# Substitutions in a nanobody directed at a Rhodobacterales transcriptional regulator

The nanobody covered a largely helical surface in the N-terminal part of a putative transcriptional regulator from Rhodobacterales, where nonpolar side chains lay among charged and polar ones. All structures and outcomes described here were computed, and none was measured.

Target sequence: MRTTFRQALIDRMARDGTRIADLASGAGVSRDTINKLLSREGASTSVENAMAIAAFYGETVEGFIGGPAGDRLAALVAQLDGTERALVEAQIRGILQHRGEVASSDPGSRTGQ

Starting nanobody: EVQLVESGGGLVQPGGSLRLSCAASGFISSIEVMGWFRQAPGQEREFVALIRWRSGSTDYEDSAKGRFTISRDNAKNTVYLQMNSLKPEDTGVYFCAAVRISDDDGDLERYWGQGTQVTVSS

Co-folded model of the target and the binder:
């Protein structure tokens, strides 16, 4: 389930112990902007402010709200060259095949495929 | 204020399991997130897992994925960390944390329990 930008920020401030003063200074975003974002459930902020806040934590906005597992995997994959990406993809396909696609699709696979 | 009481730590052999508990009391209706951190000797306190109070959704640091499960008992206002396949590097003091955001000034307030020792050793 995708989190809101507000919830993602709360999560990261909770994880890192980030004080509003440090976030404001580091991101170049006013304390009032951060306070307004945090003070109400459902609050949002401008794209520019969201980008600055996510960059404070070393992330894109998409990475920030998309959840840590997906974000980290995507970021790691982006650092790989094409050959390395192909190796990672093959490993993922193997994991998925073991989970169920082999069992549901071809009973002959156990006999020498 | 929020008060947190941890329990469930102990000595366990590698490959073993422990379940940590954290009971929350006080102004718990204002909590946004609860979670677990750990601190090995000479190291900084590290994030382990969190659970979002309203949605119940969870998040884990990489080494905990697949081995640890954070969960919540809504009726008891208690958060659990089930730790399986424990390794010597999991040794440390485990702290429960709760985070609320003040309505008055928007400050983030992070509350800690006293910590519970987990030792994984043969």
């Amino acid at each position: 389930m995708r989190t809101t930008f507000r919830q993602a920020l709360i999560d990261r401030m909770a994880r890192d112990g980030t004080r509003i003063a440090d976030l404001a200074s580091g991101a170049g975003v006013s304390r009032d902007t951060i306070n307004k974002l945090l003070s109400r459930e459902g609050a949002s902020t401008s794209v520019e402010n969201a980008m600055a806040i996510a960059a404070f934590y070393g992330e894109t906005v998409e990475g920030f709200i998309g959840g840590p597992a997906g974000d980290r995997l995507a970021a790691l994959v982006a650092q790989l060259d094409g050959t390395e990406r192909a190796l990672v993809e093959a490993q993922i396909r193997g994991i998925l095949q073991h989970r169920g696609e082999v069992a549901s699709s071809d009973p002959g696979s156990r006999t020498g495929q | 204020e929020v008060q947190l009481v941890e329990s469930g730590g102990g000595l366990v052999q590698p490959g073993g399991s422990l379940r940590l508990s954290c009971a929350a009391s006080g102004f718990i209706s204002s909590i946004e997130v609860m979670g677990w951190f750990r601190q090995a000797p000479g190291q900084e306190r590290e994030f382990v897992a969190l659970i979002r109070w309203r949605s119940g959704s969870t998040d884990y640091e990489d080494s905990a994925k697949g081995r640890f499960t954070i969960s919540r008992d809504n009726a008891k206002n208690t958060v659990y960390l089930q730790m399986n396949s424990l390794k010597p590097e999991d040794t440390g003091v485990y702290f429960c944390a709760a985070v609320r955001i003040s309505d008055d000034d928007g400050d983030l307030e992070r509350y800690w329990g006293q910590g519970t020792q987990v030792t994984v050793s043969s």

Numbering is sequential along each chain, and residues belong to the binder unless marked as the target's. At the start, V99, I101 and L108 of CDR3 covered a nonpolar patch formed by target I10, M13, A14 and L38. Salt bridges joined E32 to target R6, R52 to target D11 and D59 to target R15, among others. Each step was made on, and compared with, the best design up to that point, called the reference.

## 1. R110Y

R110Y, in CDR3, scored below the reference. The arginine had hydrogen-bonded to the backbone of target A14 and R15. With tyrosine the nanobody could not be placed reliably, suggesting that the starting design depended on those bonds.

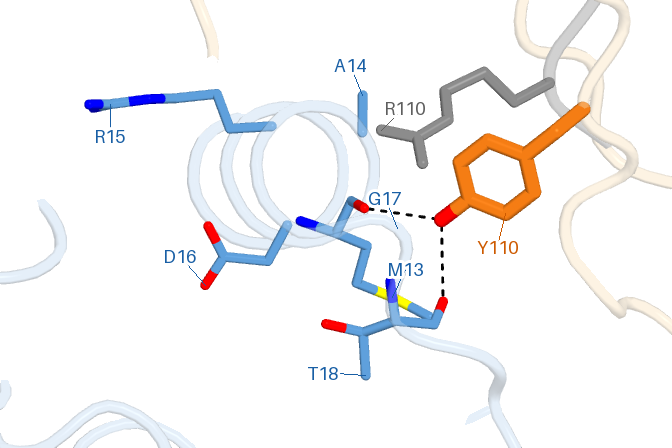
R110Y with target M13, A14, R15, D16, G17 and T18, the old side chain in gray, the new in orange and the target's residues in blue. Each close-up shows one of several predicted models, with close polar atoms joined by dashes; the text follows the consensus of the predictions, so the two can differ.

## 2. D105S

Computed binding was about unchanged by D105S in CDR3, and the reference stayed. Aspartate and serine both only grazed target N35, so removing the charge altered little at the interface.

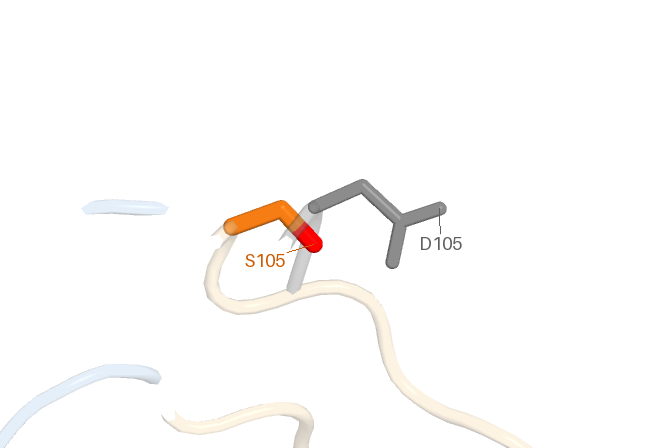
D105S, with no target residue near enough to be drawn.

## 3. V99I and R110T

The CDR3 pair V99I and R110T came out behind in the prediction. V99 had rested against target A14, whose backbone R110 also engaged, and the variant's binding mode was uncertain. Isoleucine may have crowded the alanine, or threonine may have been too short to reach the backbone; the step did not separate the two.

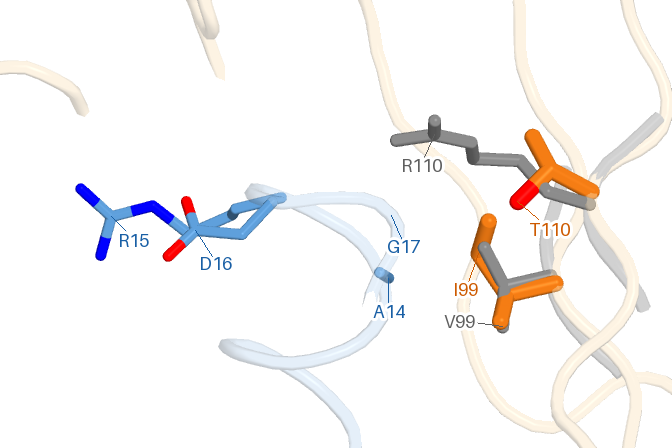
V99I and R110T beside target A14, R15, D16 and G17.

## 4. L108D

L108D, in CDR3, scored about level with the reference and was not kept. A nonpolar contact with target M13 gave way to a salt bridge with target R19. The nanobody also shifted, bringing V33 against target I10 and A14, and I101 against target M13. These gains plausibly offset the loss of the leucine.

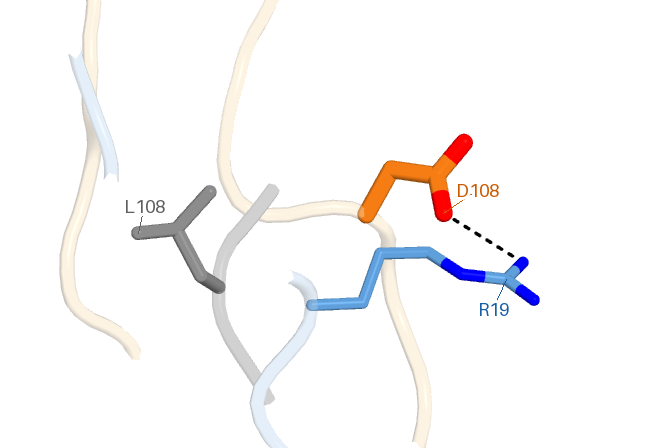
L108D and target R19, with the old binder laid onto the new pose.

## 5. E32N, I101F and D105L

With E32N in CDR1 and I101F and D105L in CDR3, computed binding went down. E32 had paired with target R6 and touched target I10, I101 had lain against target I10 and L38, and D105 had been peripheral. No dependable complex emerged, leaving lost charge and added bulk both as possible causes.

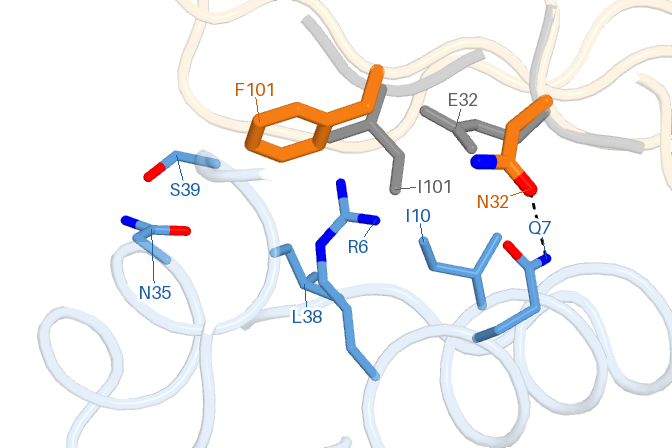
E32N and I101F among target R6, Q7, I10, N35, L38 and S39.

## 6. G106T and D107G

For G106T and D107G, both in CDR3, the predicted effect was negative. G106 had only skimmed target I20, N35 and L38, and D107 target I20. The variant's position on the target was unresolved, and such faint original contacts did not explain the decline.

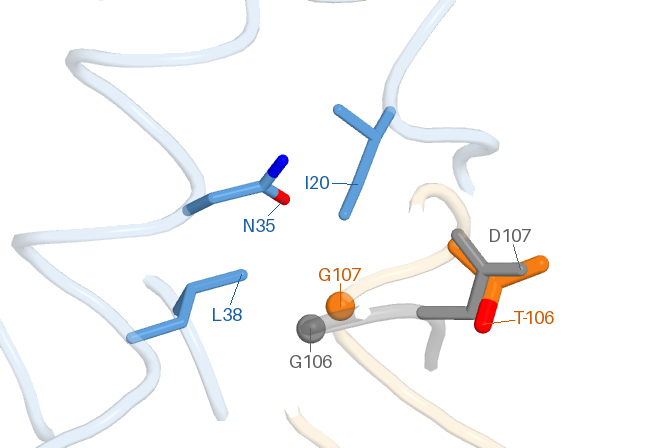
G106T and D107G near target I20, N35 and L38.

## 7. E32D, D59Y and L108Y

E32D, D59Y and L108Y, spread over all three CDRs, scored below the reference. They shortened the acid paired with target R6, removed the one paired with target R15 and enlarged the side chain on target M13. Any of these could have contributed, and the modelled complex was too uncertain to say which.

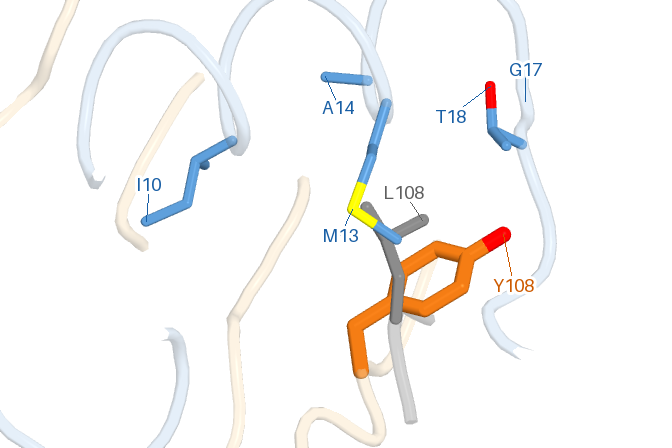
L108Y laid onto the earlier design's pose, with target I10, M13, A14, G17 and T18.

## 8. D105N and R110F

When D105N and R110F were combined in CDR3, computed binding went down. No trustworthy placement was obtained. D105 had scarcely reached target N35, whereas R110 had bonded to the target backbone, which a phenylalanine side chain cannot do. R110F was thus the likelier cause, although it was not tested alone.

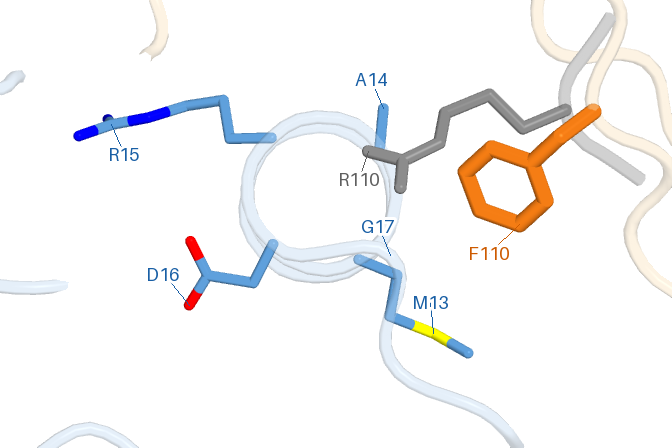
R110F laid onto the earlier design's pose, with target M13 through G17.

## 9. L50I

L50I, in CDR2, came out behind in the prediction. Leucine had fitted against target D11 and R15, and the variant found no well-defined position. Because the two residues are isomers, the result pointed to shape: isoleucine branches closer to the backbone.

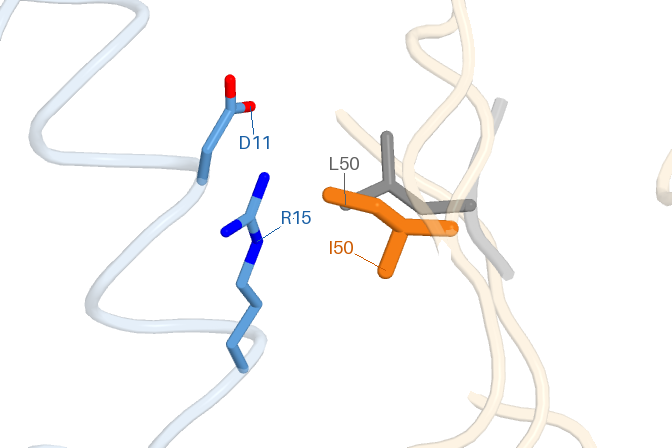
L50I next to target D11 and R15.

## 10. G106I

The predicted effect of G106I, in CDR3, was roughly neutral, so the reference stood. Isoleucine settled against target N35 and S39, where glycine had offered little. L108 also gained target I10, and R54 no longer lay near the like-charged target R6, yet these changes brought no clear benefit.

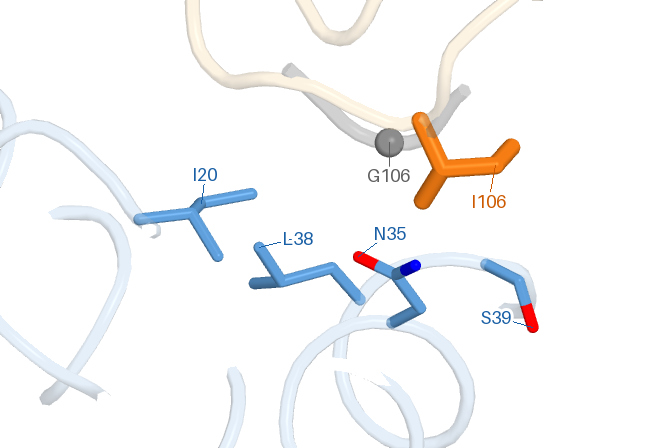
G106I facing target I20, N35, L38 and S39.

## 11. L108I

L108I, in CDR3, scored above the reference and replaced it. Isoleucine preserved the contact with target M13 and added a backbone hydrogen bond to target R19. The close approach of R54 to target R6 also disappeared, but that had happened in step 10 without a gain, making the hydrogen bond the more plausible explanation.

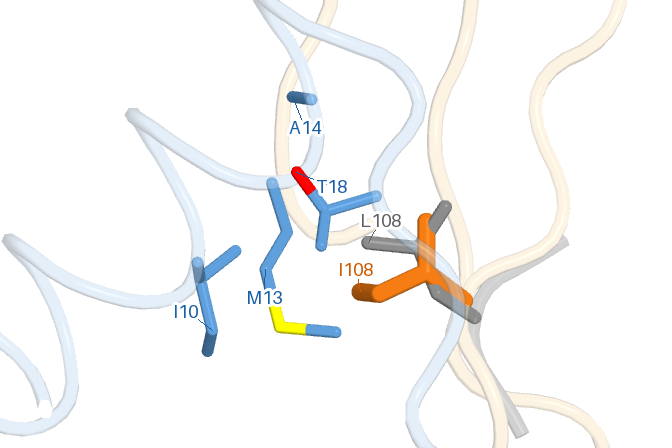
L108I with target I10, M13, A14 and T18.

## 12. R54S, G106F and I108L

With R54S in CDR2, and G106F and the reversion I108L in CDR3, computed binding went up, and all three were carried forward. R54 had only brushed target E41, and serine made no lasting contact. F106 lay against target N35 and S39. The restored leucine kept the bond to target R19 and covered target I10 and A14 as well as M13, while E32 lost its salt bridge to target R6. Broader CDR3 coverage and less positive charge near that arginine may both have helped, but no substitution was isolated.

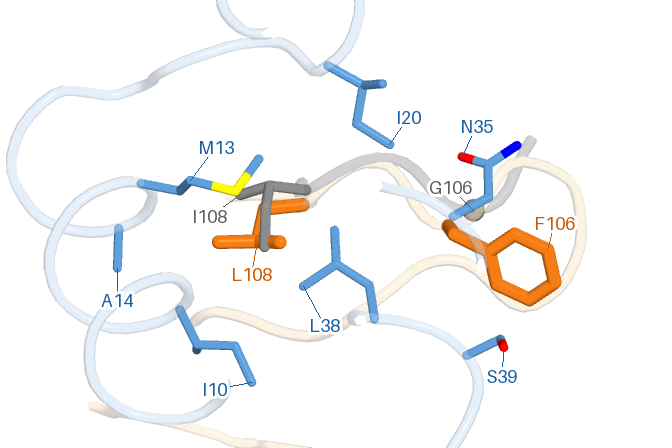
G106F and I108L with target I10, M13, A14, I20, N35, L38 and S39.

## 13. I101W

I101W, in CDR3, scored far below the reference. Isoleucine had spanned target I10 and L38; tryptophan left target I10 and spread over target I20, N35, L38 and S39. F106 lost its hold on target N35 and S39, and D107 no longer leaned on target R19. The large ring apparently competed with its own loop, a cost not repaid by E32 rejoining target R6 or L108 reaching target L38.

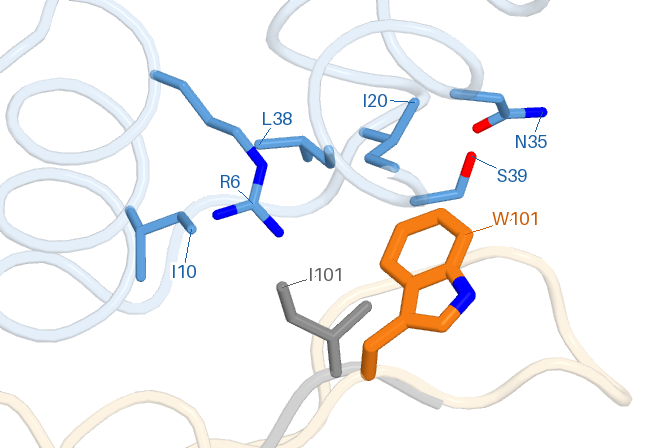
I101W amid target R6, I10, I20, N35, L38 and S39.

## 14. D105S

Repeated on the current reference, D105S came out far behind in the prediction. The aspartate had made only glancing contact with target I20 and N35, yet the variant could not be positioned with confidence. The contacts did not account for this. The contrast with step 2 suggested that the altered nanobody relied on D105, perhaps for the shape of CDR3.

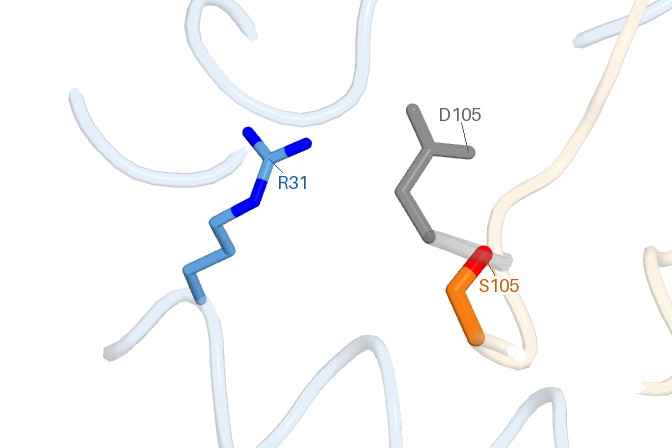
D105S and target R31.

## 15. D59E and R110N

D59E in CDR2 with R110N in CDR3 had a strongly negative predicted effect. D59 had formed a salt bridge with target R15, while R110 had bonded to the backbone of target A14 and lain along target A14 and G17. The new arrangement was uncertain. A longer acid may have spoiled the bridge, or asparagine may have lacked the necessary reach.

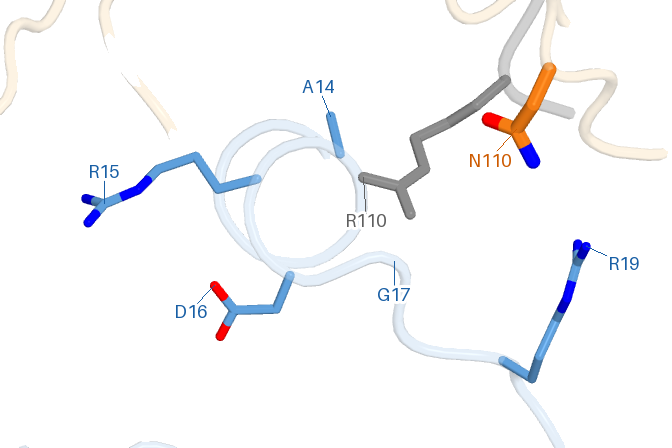
R110N laid onto the earlier design's pose, with target A14, R15, D16, G17 and R19.

## 16. V99L

After V99L in CDR3, computed binding went down sharply. Valine had sat against target A14, and leucine yielded no reliable complex. As step 3 had hinted, there appeared to be little room for a larger side chain here.

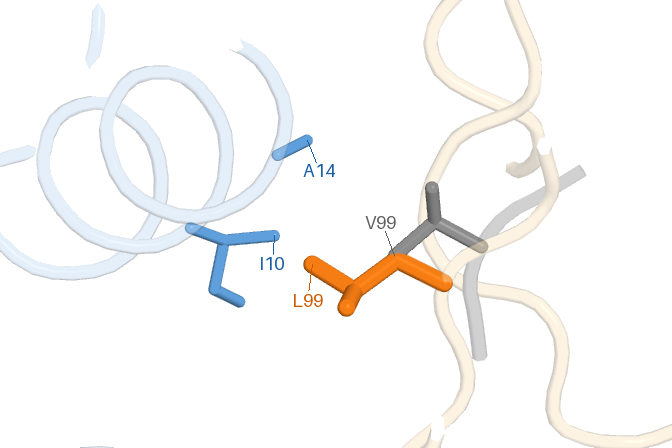
V99L beside target I10 and A14.

## 17. R52N and R110Y

R52N in CDR2 with R110Y in CDR3 came out ahead in the prediction and became the reference. R52 had touched target Q7 and formed a salt bridge with target D11; asparagine instead nestled against that aspartate and hydrogen-bonded to it. Y110 kept arginine's contacts with target A14, gave up target G17 and added a bond to the backbone of target M13.

Elsewhere, E32 regained target R6, V33 met target A14 and S54 hydrogen-bonded to target Q7, while F37 lost target R15 and L108 lost target I10. Since R110Y alone had scored lower in step 1, its acceptance here probably depended on R52N, the substitutions retained from step 12, or both.

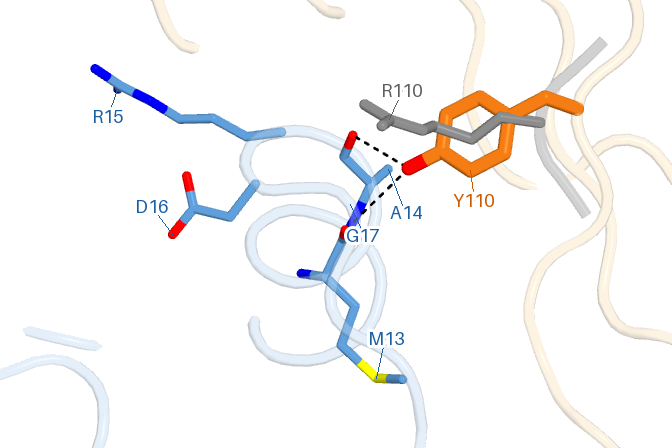
R110Y alongside target M13 through G17.

## The resulting design and the target's preferences

The design from step 17 was the best overall. It carried R52N, R54S, G106F and R110Y, scored far above the starting nanobody and had a confidently predicted interface.

Final nanobody: EVQLVESGGGLVQPGGSLRLSCAASGFISSIEVMGWFRQAPGQEREFVALINWSSGSTDYEDSAKGRFTISRDNAKNTVYLQMNSLKPEDTGVYFCAAVRISDDDFDLEYYWGQGTQVTVSS

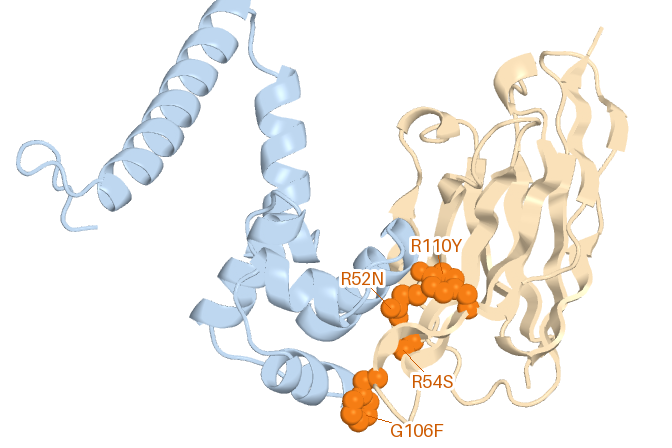
The whole final complex, with the target in pale blue, the binder in pale orange and side chains that differ from the start as orange spheres.

The predictions favored closely fitted aliphatic side chains at the center of the interface: V99 on target A14, I101 on target I10 and L38, leucine or isoleucine at 108 on target M13, and L50 against target D11 and R15. Around these, they favored acids opposite the target's arginines, with E32 facing target R6, D59 target R15 and D107 target R19. The best combination also placed neutral polar residues at 52, 54 and 57 toward target Q7 and D11, an aromatic ring at 106 over target N35 and S39, and a long hydrogen-bond donor at 110 by the backbone of target A14.

They disfavored extra bulk at 99 or 101 and isoleucine at 50. Every variant with a short or nonpolar residue at 110, or without D59, also fell behind, though always alongside other substitutions. D105 was best retained despite its slight contact. Both D105S and R110Y changed outcome with the surrounding sequence, so a substitution is worth reassessing once other positions have changed.